A tryptophan on a helix of the target, with two aspartates about a turn away, is the landmark of this binding site. The target is a Pseudomonas nucleotidyl transferase of the AbiEii/AbiGii toxin family, and the binder is an 82-residue minibinder with four helices. Every structure here, like every gain, loss or lack of change in binding, is computed rather than measured.

Target sequence: MSISIPENTNVQSTSLMTITQPEIKRVVGASRHEAQQTPESPVFLSGRGLMMSRLFKGHAVEPTTVAYDPNLSTLFPTLFLLPEDRNLLSAVYEFANVKGADLAYVDDLAWSIAYYRKSDNGCEIIPQRPLKRFDTEGHEVSYSFNEESAKTAHRILNGSALSTTVVDRGFLRFALDVDYSPLSSLNFGFLEQIVNKFSEKGDVVPDFGRQFDHFSLDHKNWIKNVSAQTYDLSTGLPFLKGTTPDSRAALESADETAPFNREPLRSLREIIGAYLKETDVPTLFETLMRTKR

Starting binder: MTPALRKLVEQLYEVIILYDPTFDLEEFVFNIEKVEYEEGIVVKNPKSLLELFEKYYEYNKDGFTSGASFVILEIIETIKSF

Folding the sequences together gives this model.
């Protein structure tokens, strides 16, 4: 797929056809009244065009929103984006493109919203609280936001843009809560700019395109915390081992790289081999990835 | 993610939880799908499967417990053996 980014100016102050085009009707086959934003450059790939090419590859027309259904877990998350999400994302693609930002930031935002929708607006994730995580040595593993991300999340959730932003507030509460998205790579600085831009505030940092000119998947908002205390997991209910004189010895004997029993790993070759054997044979599944009826 | 890849991921999950009982299947699926999406990986053979899991590990390793990390590295080494 080629993205035809117009080389000539994409924005032009604006709007093209601000003159009497209403009367020339149909001359272009489509009436462009004011319902459509100011005239756009014909060589400029629209925000919706960018969205189609990046989020809906392989679809000739924009697919209808798939409603939440736990039986559709294999469908691509972007199919669950609501019409209003798509309207927002189209505008974000256009804005980011005009500003010279890396569109991968928008792709990542879109994926995060899509995941939220595919999980029934986060409801499939929320029941994990207060799920505690432990390593095999019984150390509790938890997550917190790093200082910069925590400050950014706080600004978004307590800022004046929150009440007027087009960005879904349910999504913001989900994405900015470490308990619901502990492993998210969503860039909170980018998200803040979008929240502000698409609100009555309308502001973004002056160098938005430069600040967001290089997307990286290794971005992290959070840090992993490993407790020095250990829990006994042998009964299926964690309880603290550190309440006895032996707790110091247990901590000192904990080994971050302790040798593991390898017996269960013997199945890996069979599991992977079965998949690879199956993948070498064409299947009807590839044709079913088309979601058309 | 294809149904075949989802089945593979589910089977690998069952091995991982023997070493990290708190490992979450839907987070595993989500993060693999994100790598597929962001890197444009389509798994067709051992090389592309290896690329998928190496990128998955690279991007997620800081969040793993020692047990999960151990098994995921063994998965990668097993894929290399094909």
């Amino acid at each position: 797929m080629s993205i035809s980014i117009p080389e000539n100016t994409n924005v032009q102050s604006t709007s093209l056809m601000t003159i009497t085009q209403p009367e020339i009707k149909r001359v272009v086959g489509a009436s462009r009244h004011e319902a459509q934003q100011t005239p756009e450059s014909p060589v400029f790939l629209s925000g919706r065009g960018l969205m189609m090419s990046r989020l809906f590859k392989g679809h000739a027309v924009e697919p209808t929103t798939v409603a939440y259904d736990p039986n559709l877990s294999t469908l691509f998350p972007t199919l669950f984006l609501l019409p209003e999400d798509r309207n927002l994302l189209s505008a974000v693609y256009e804005f980011a493109n005009v500003k010279g930002a890396d569109l991968a930031y928008v792709d990542d935002l879109a994926w995060s919203i899509a995941y939220y929708r595919k999980s029934d607006n986060g409801c499939e994730i929320i029941p994990q609280r207060p799920l505690k995580r432990f390593d095999t040595e019984g150390h509790e593993v938890s997550y917190s936001f790093n200082e910069e991300s925590a400050k950014t999340a706080h600004r978004i959730l307590n800022g004046s843009a929150l009440s007027t932003t087009v960005v879904d507030r349910g999504f913001l509460r989900f994405a900015l809560d470490v308990d619901y998205s502990p492993l998210s790579s969503l860039n909170f600085g980018f998200l803040e700019q979008i929240v502000n831009k698409f609100s009555e505030k309308g502001d973004v940092v002056p160098d938005f395109g430069r600040q967001f000119d290089h997307f990286s998947l290794d971005h992290k908002n959070w840090i992993k915390n490993v407790s020095a205390q250990t829990y006994d997991l042998s009964t299926g209910l964690p309880f603290l081992k550190g309440t006895t004189p032996d707790s110091r010895a247990a901590l000192e004997s904990a080994d971050e790289t302790a040798p593991f029993n390898r017996e269960p790993l013997r199945s890996l070759r069979e599991i992977i081999g079965a998949y690879l054997k199956e993948t070498d044979v064409p299947t009807l599944f590839e044709t079913l990835m088309r979601t058309k009826r | 993610m294809t149904p075949a890849l989802r089945k593979l991921v589910e089977q690998l999950y069952e091995v991982i939880i023997l070493y990290d009982p708190t490992f979450d299947l839907e987070e595993f699926v989500f993060n693999i799908e994100k790598v597929e999406y962001e890197e444009g990986i389509v798994v067709k053979n051992p090389k592309s499967l290896l690329e998928l899991f190496e990128k998955y590990y690279e991007y997620n390793k800081d969040g793993f417990t020692s047990g999960a990390s151990f098994v995921i590295l063994e998965i990668i080494e097993t894929i290399k053996s094909f």

The binder's second helix lies against that tryptophan, W111, while its first and fourth helices meet a hydrophobic stretch of the target from P264 to L276. Each design modifies the template, meaning the best design so far, which at first is the starting binder.

What does E27A, in the binder's second helix, do to binding?

Prediction: Binding is predicted to be about the same. The glutamate forms a salt bridge with target R133, whereas alanine has no lasting contact with the target. The bridge seems to contribute little, as often happens when water competes for both charges. The template stays as it is.

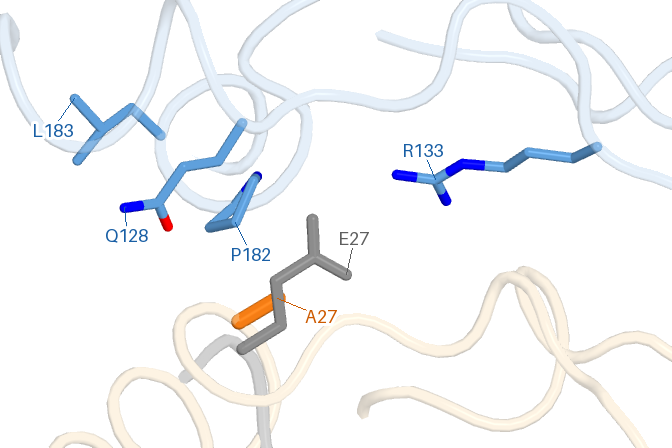
Binder substitution E27A, with the old side chain in gray, the new one in orange, and target Q128, R133, P182 and L183 in blue. Dashes in these pictures mark polar contacts in a single prediction; the text goes by what most predictions agree on, which may be fewer bonds.

How does the binder respond to S66D, in its fourth helix?

Prediction: This design is predicted to bind much more tightly. Serine only grazes target D135, T136 and F260. Aspartate rests against T136 and F260 and hydrogen-bonds to both the backbone and the side chain of T136. Anchoring this target loop probably outweighs the cost of bringing a negative charge near D135. S66D joins the template.

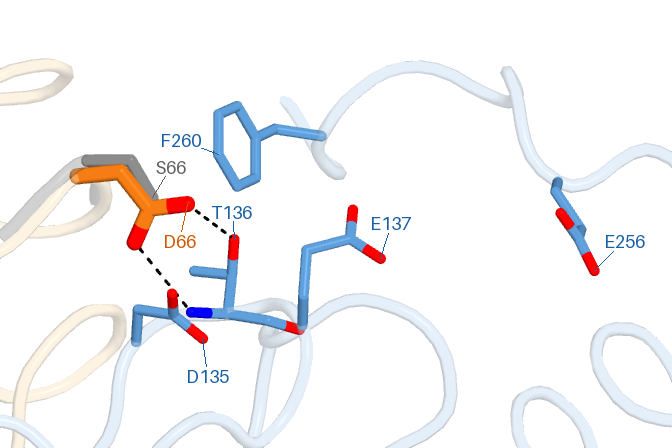
S66D in the binder, beside target D135, T136, E137 and F260.

What follows from D62K, a charge reversal in the binder's third helix?

Prediction: Predicted affinity is far lower. The aspartate lightly touches target W222 and K224, but the lysine design cannot be placed reliably on the target, so its contacts are unknown. One possibility is that an attraction to K224 turns into repulsion. The template keeps D62.

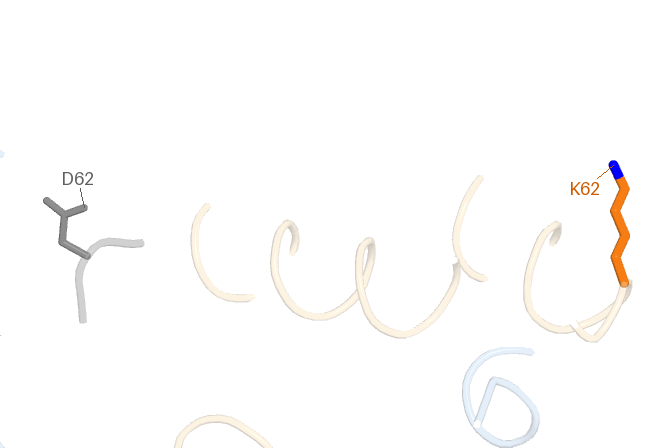
Binder substitution D62K, overlaid on the template's pose.

What if the binder takes an uncharged residue there and an acid in its first helix, as R6E/D62Q?

Prediction: The pair is predicted to weaken binding greatly. In the template, R6 brushes target S73 and T74, and D62 sits by target W222 and K224; the new design has no dependable bound arrangement. Losing the negative charge at position 62 would fit both this result and D62K, but R6E may also contribute. Neither is kept.

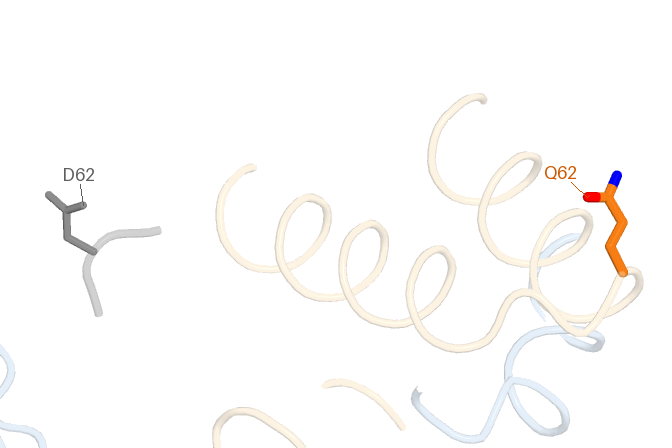
Binder substitution D62Q, superimposed on the template's pose.

How does E38F/G63A, in the binder's second and third helices, fare?

Prediction: Predicted binding is improved. E38 touches target F215 and L217 and hydrogen-bonds to the backbone of D108, but holds its charge close to the acidic D107 and D108. Phenylalanine gives up that bond, keeps F215 and L217, and also lies against target A104, D107, D108 and W111. Binder A63 retains glycine's backbone hydrogen bond to target Y143 and adds contact with L183 and W222. Nearby, binder Y37 gains a hydrogen bond to the backbone of target R54.

Relief of charge repulsion and fuller nonpolar packing are both plausible causes, though neither substitution can be credited alone. Both enter the template.

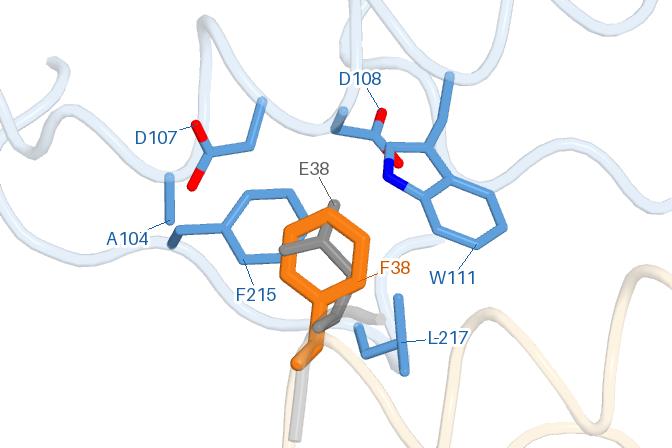
E38F in the binder, among target A104, D107, D108, W111, F215 and L217.

What happens when Y19F removes a hydroxyl from the binder's first helix?

Prediction: The substitution is predicted to be harmless, without being helpful. Tyrosine hydrogen-bonds to the backbone of target N261 and touches A250, F260, P264 and L265. Phenylalanine holds on to F260 and L265 and picks up target L240, suggesting that the ring can do without the hydrogen bond. Y19 stays.

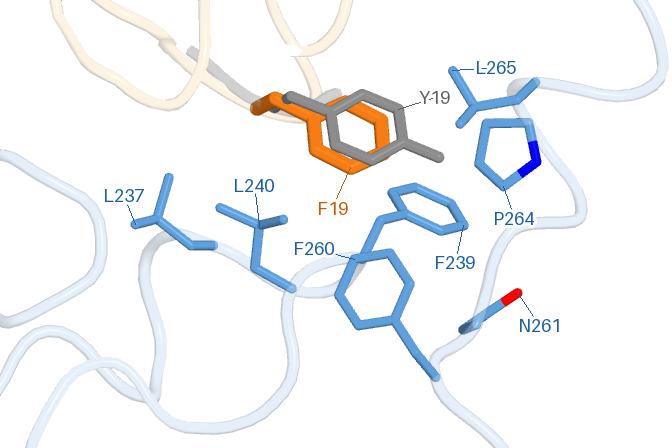
Y19F in the binder, with target L240, F260, N261, P264 and L265.

Does E26Q, in the binder's second helix, alter binding?

Prediction: Predicted binding is essentially unchanged. Glutamate skims target S73 and K118, and glutamine makes similarly faint contact with target Y115. The position appears too peripheral for its charge to matter, and E26Q is not carried forward.

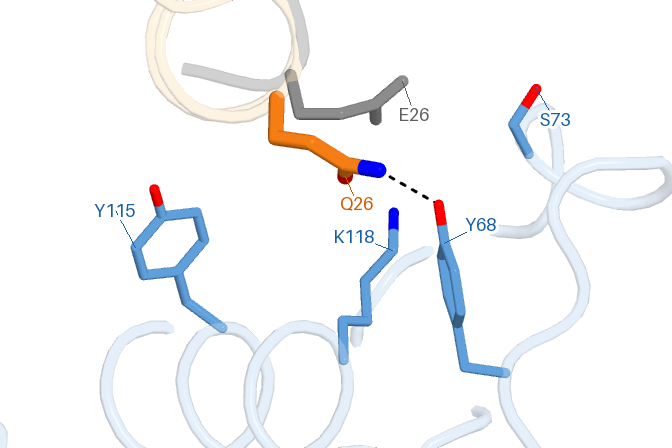
E26Q in the binder, near target Y68, S73, Y115 and K118.

And with a lysine added in the binder's fourth helix, as E26Q/F70K?

Prediction: The design is predicted to bind about as tightly as the template. Q26 again makes only glancing contacts. F70 lies against target P259, F260 and L265, of which lysine keeps just F260. Its long aliphatic stem may partly stand in for the ring. Neither substitution is adopted.

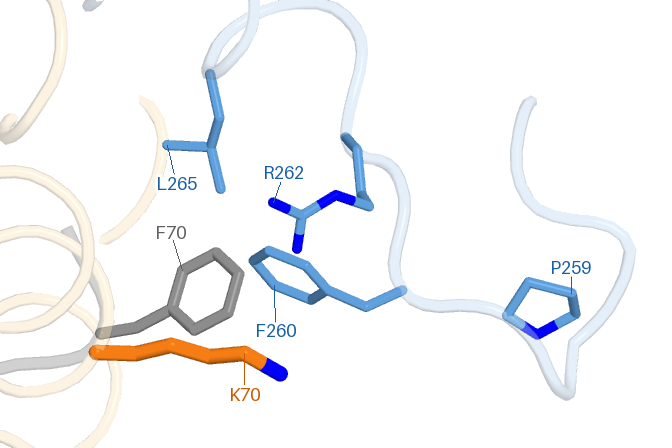
F70K in the binder, beside target P259, F260, R262 and L265.

What is the effect of Y37D, in the binder's second helix?

Prediction: It is predicted to be very harmful. Tyrosine leans on target D107 and W111 and hydrogen-bonds to the backbone of target R54. With aspartate, no trustworthy complex emerges. The short acid probably cannot replace the ring's packing, and it would put a negative charge near D107. The template keeps Y37.

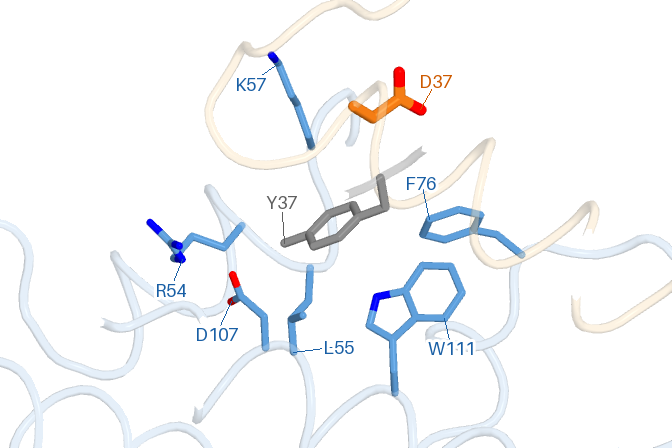
Binder substitution Y37D on the template's pose, with target R54, L55, F76, D107 and W111.

Where does R6Y/K34N, in the binder's first and second helices, lead?

Prediction: This design is predicted to bind far more weakly. In the template, R6 touches target T74, while K34 forms a salt bridge with target D108, hydrogen-bonds to S185 and lies along W111 and L217. The new design's placement is too uncertain to give contacts. It is tempting to blame the lost lysine, but the pair does not separate the two substitutions. Both are dropped.

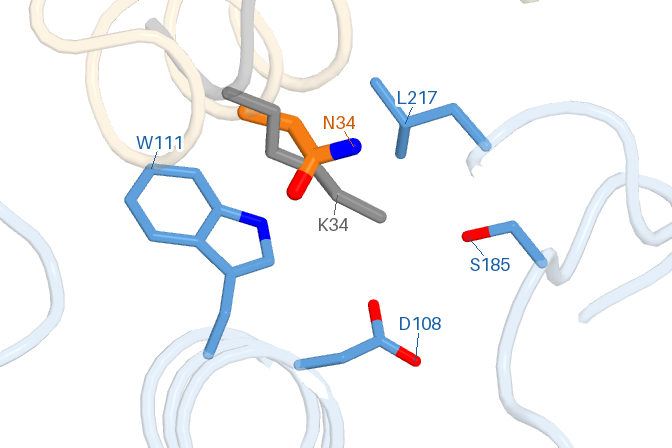
K34N in the binder, with target D108, W111, S185 and L217.

How does a longer side chain, A63M, suit the binder's third helix?

Prediction: Predicted affinity hardly moves. Methionine preserves the backbone hydrogen bond to target Y143 and the contact with W222, while exchanging packing against L183 for packing against Y143. There seems to be room for bulk but little reward for it, and A63 remains.

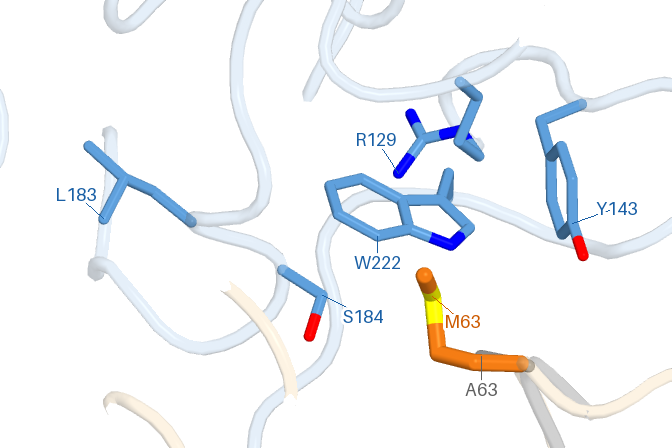
A63M in the binder, near target Y143, L183 and W222.

What does F82Y do at the binder's C-terminus?

Prediction: It is predicted to neither strengthen nor weaken binding appreciably. Both rings contact target I272, G273 and L276. Tyrosine trades packing against target R269 for hydrogen bonds to the backbones of R269 and G273, which may only repay the cost of taking its hydroxyl out of water. F82 stays.

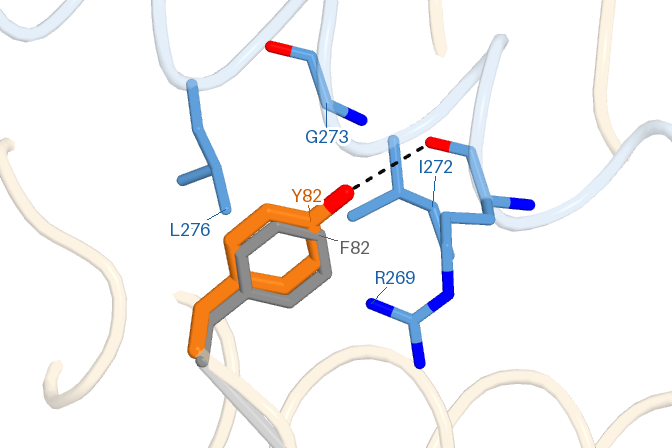
F82Y in the binder, beside target R269, I272, G273 and L276.

What comes of T22K/P46F, in the binder's first connecting loop and third helix?

Prediction: Computed binding stays roughly level. Like threonine, K22 touches target R133, and it also reaches L131. F46 meets target L276, just as proline does. The larger side chains apparently find little useful new surface, and the template takes neither.

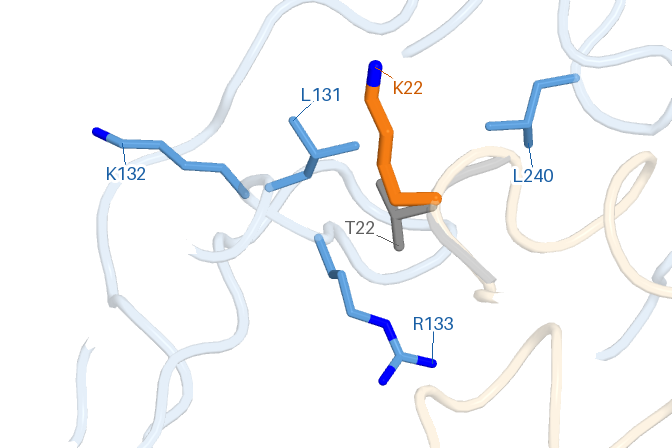
T22K in the binder, with target L131, K132, R133 and L240.

How does K34V, on its own in the binder's second helix, compare?

Prediction: Predicted binding is about equal to the template's. Valine keeps the contact with target L217 but loses the salt bridge to D108, the hydrogen bond to S185 and the packing against W111. Those lysine interactions therefore look dispensable. The large predicted loss with R6Y/K34N may instead reflect R6Y, a poor fit of the polar asparagine, or their combination. The template retains K34.

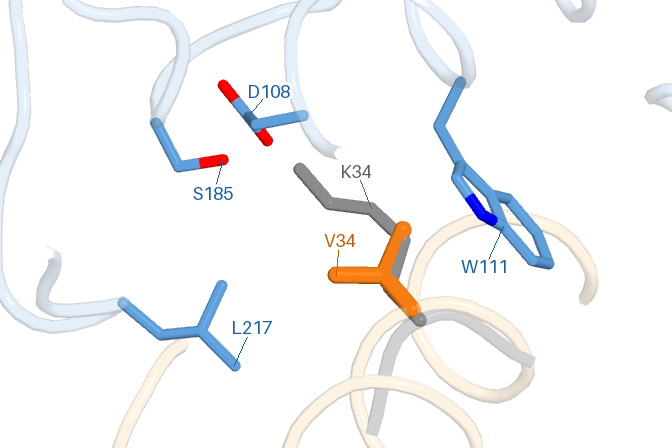
K34V in the binder, among target D108, W111, S185 and L217.

What about I17L, in the binder's first helix?

Prediction: The exchange is predicted to be neutral. Isoleucine scarcely reaches target S247, and leucine makes no persistent contact, so there is probably little at stake between these similar side chains. I17 is kept.

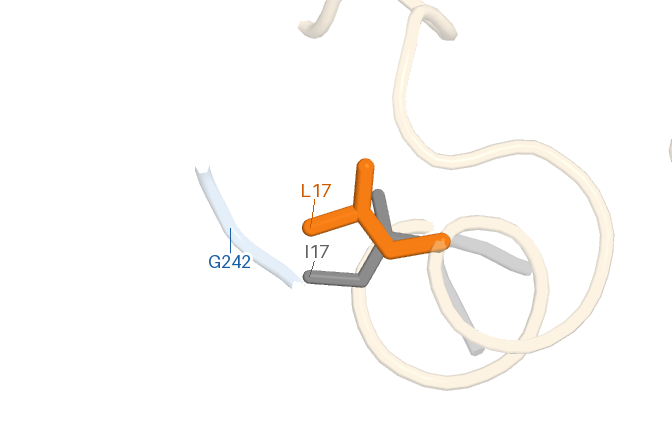
I17L in the binder, with target G242.

The best design overall carries E38F/G63A/S66D. It is predicted to bind much more tightly than the starting binder, and its interface is modelled with confidence.

Final binder: MTPALRKLVEQLYEVIILYDPTFDLEEFVFNIEKVEYFEGIVVKNPKSLLELFEKYYEYNKDAFTDGASFVILEIIETIKSF

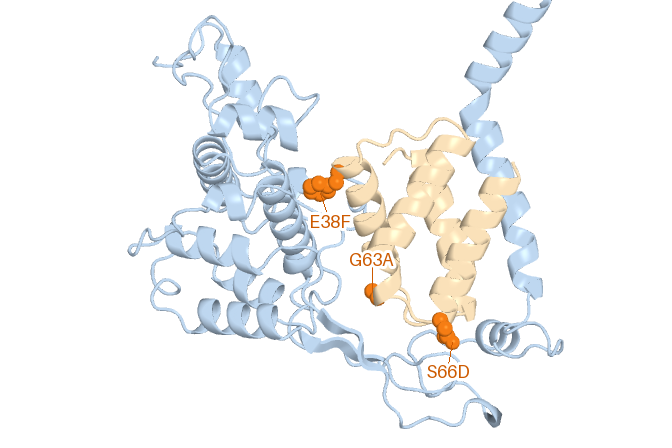
The whole final complex, with the target in pale blue, the binder in pale orange and the side chains changed by E38F/G63A/S66D as orange spheres.

For this target, the predictions favor aromatic residues around W111: tyrosine at binder position 37 and phenylalanine at 38, the latter tested only together with alanine at 63, which meets target L183 and W222. They also favor aspartate at binder position 66, to hydrogen-bond with target T136, and at 62, near target K224. Binder L8, L12, V15, V71, I75 and I79 cover the target's hydrophobic stretch in the model, although no substitution tests them. Either phenylalanine or tyrosine serves at binder positions 19 and 82.

The predictions argue against acids facing target D107 and D108 and against replacing binder D62. They also suggest caution with binder R6, which changes only in pairs predicted to be very harmful, and with asparagine at 34. A contact's appearance is an uncertain guide to its worth: the salt bridges from binder positions 27 and 34 can go at little predicted cost, while reversing the charge of the lightly engaged D62 sharply lowers predicted affinity.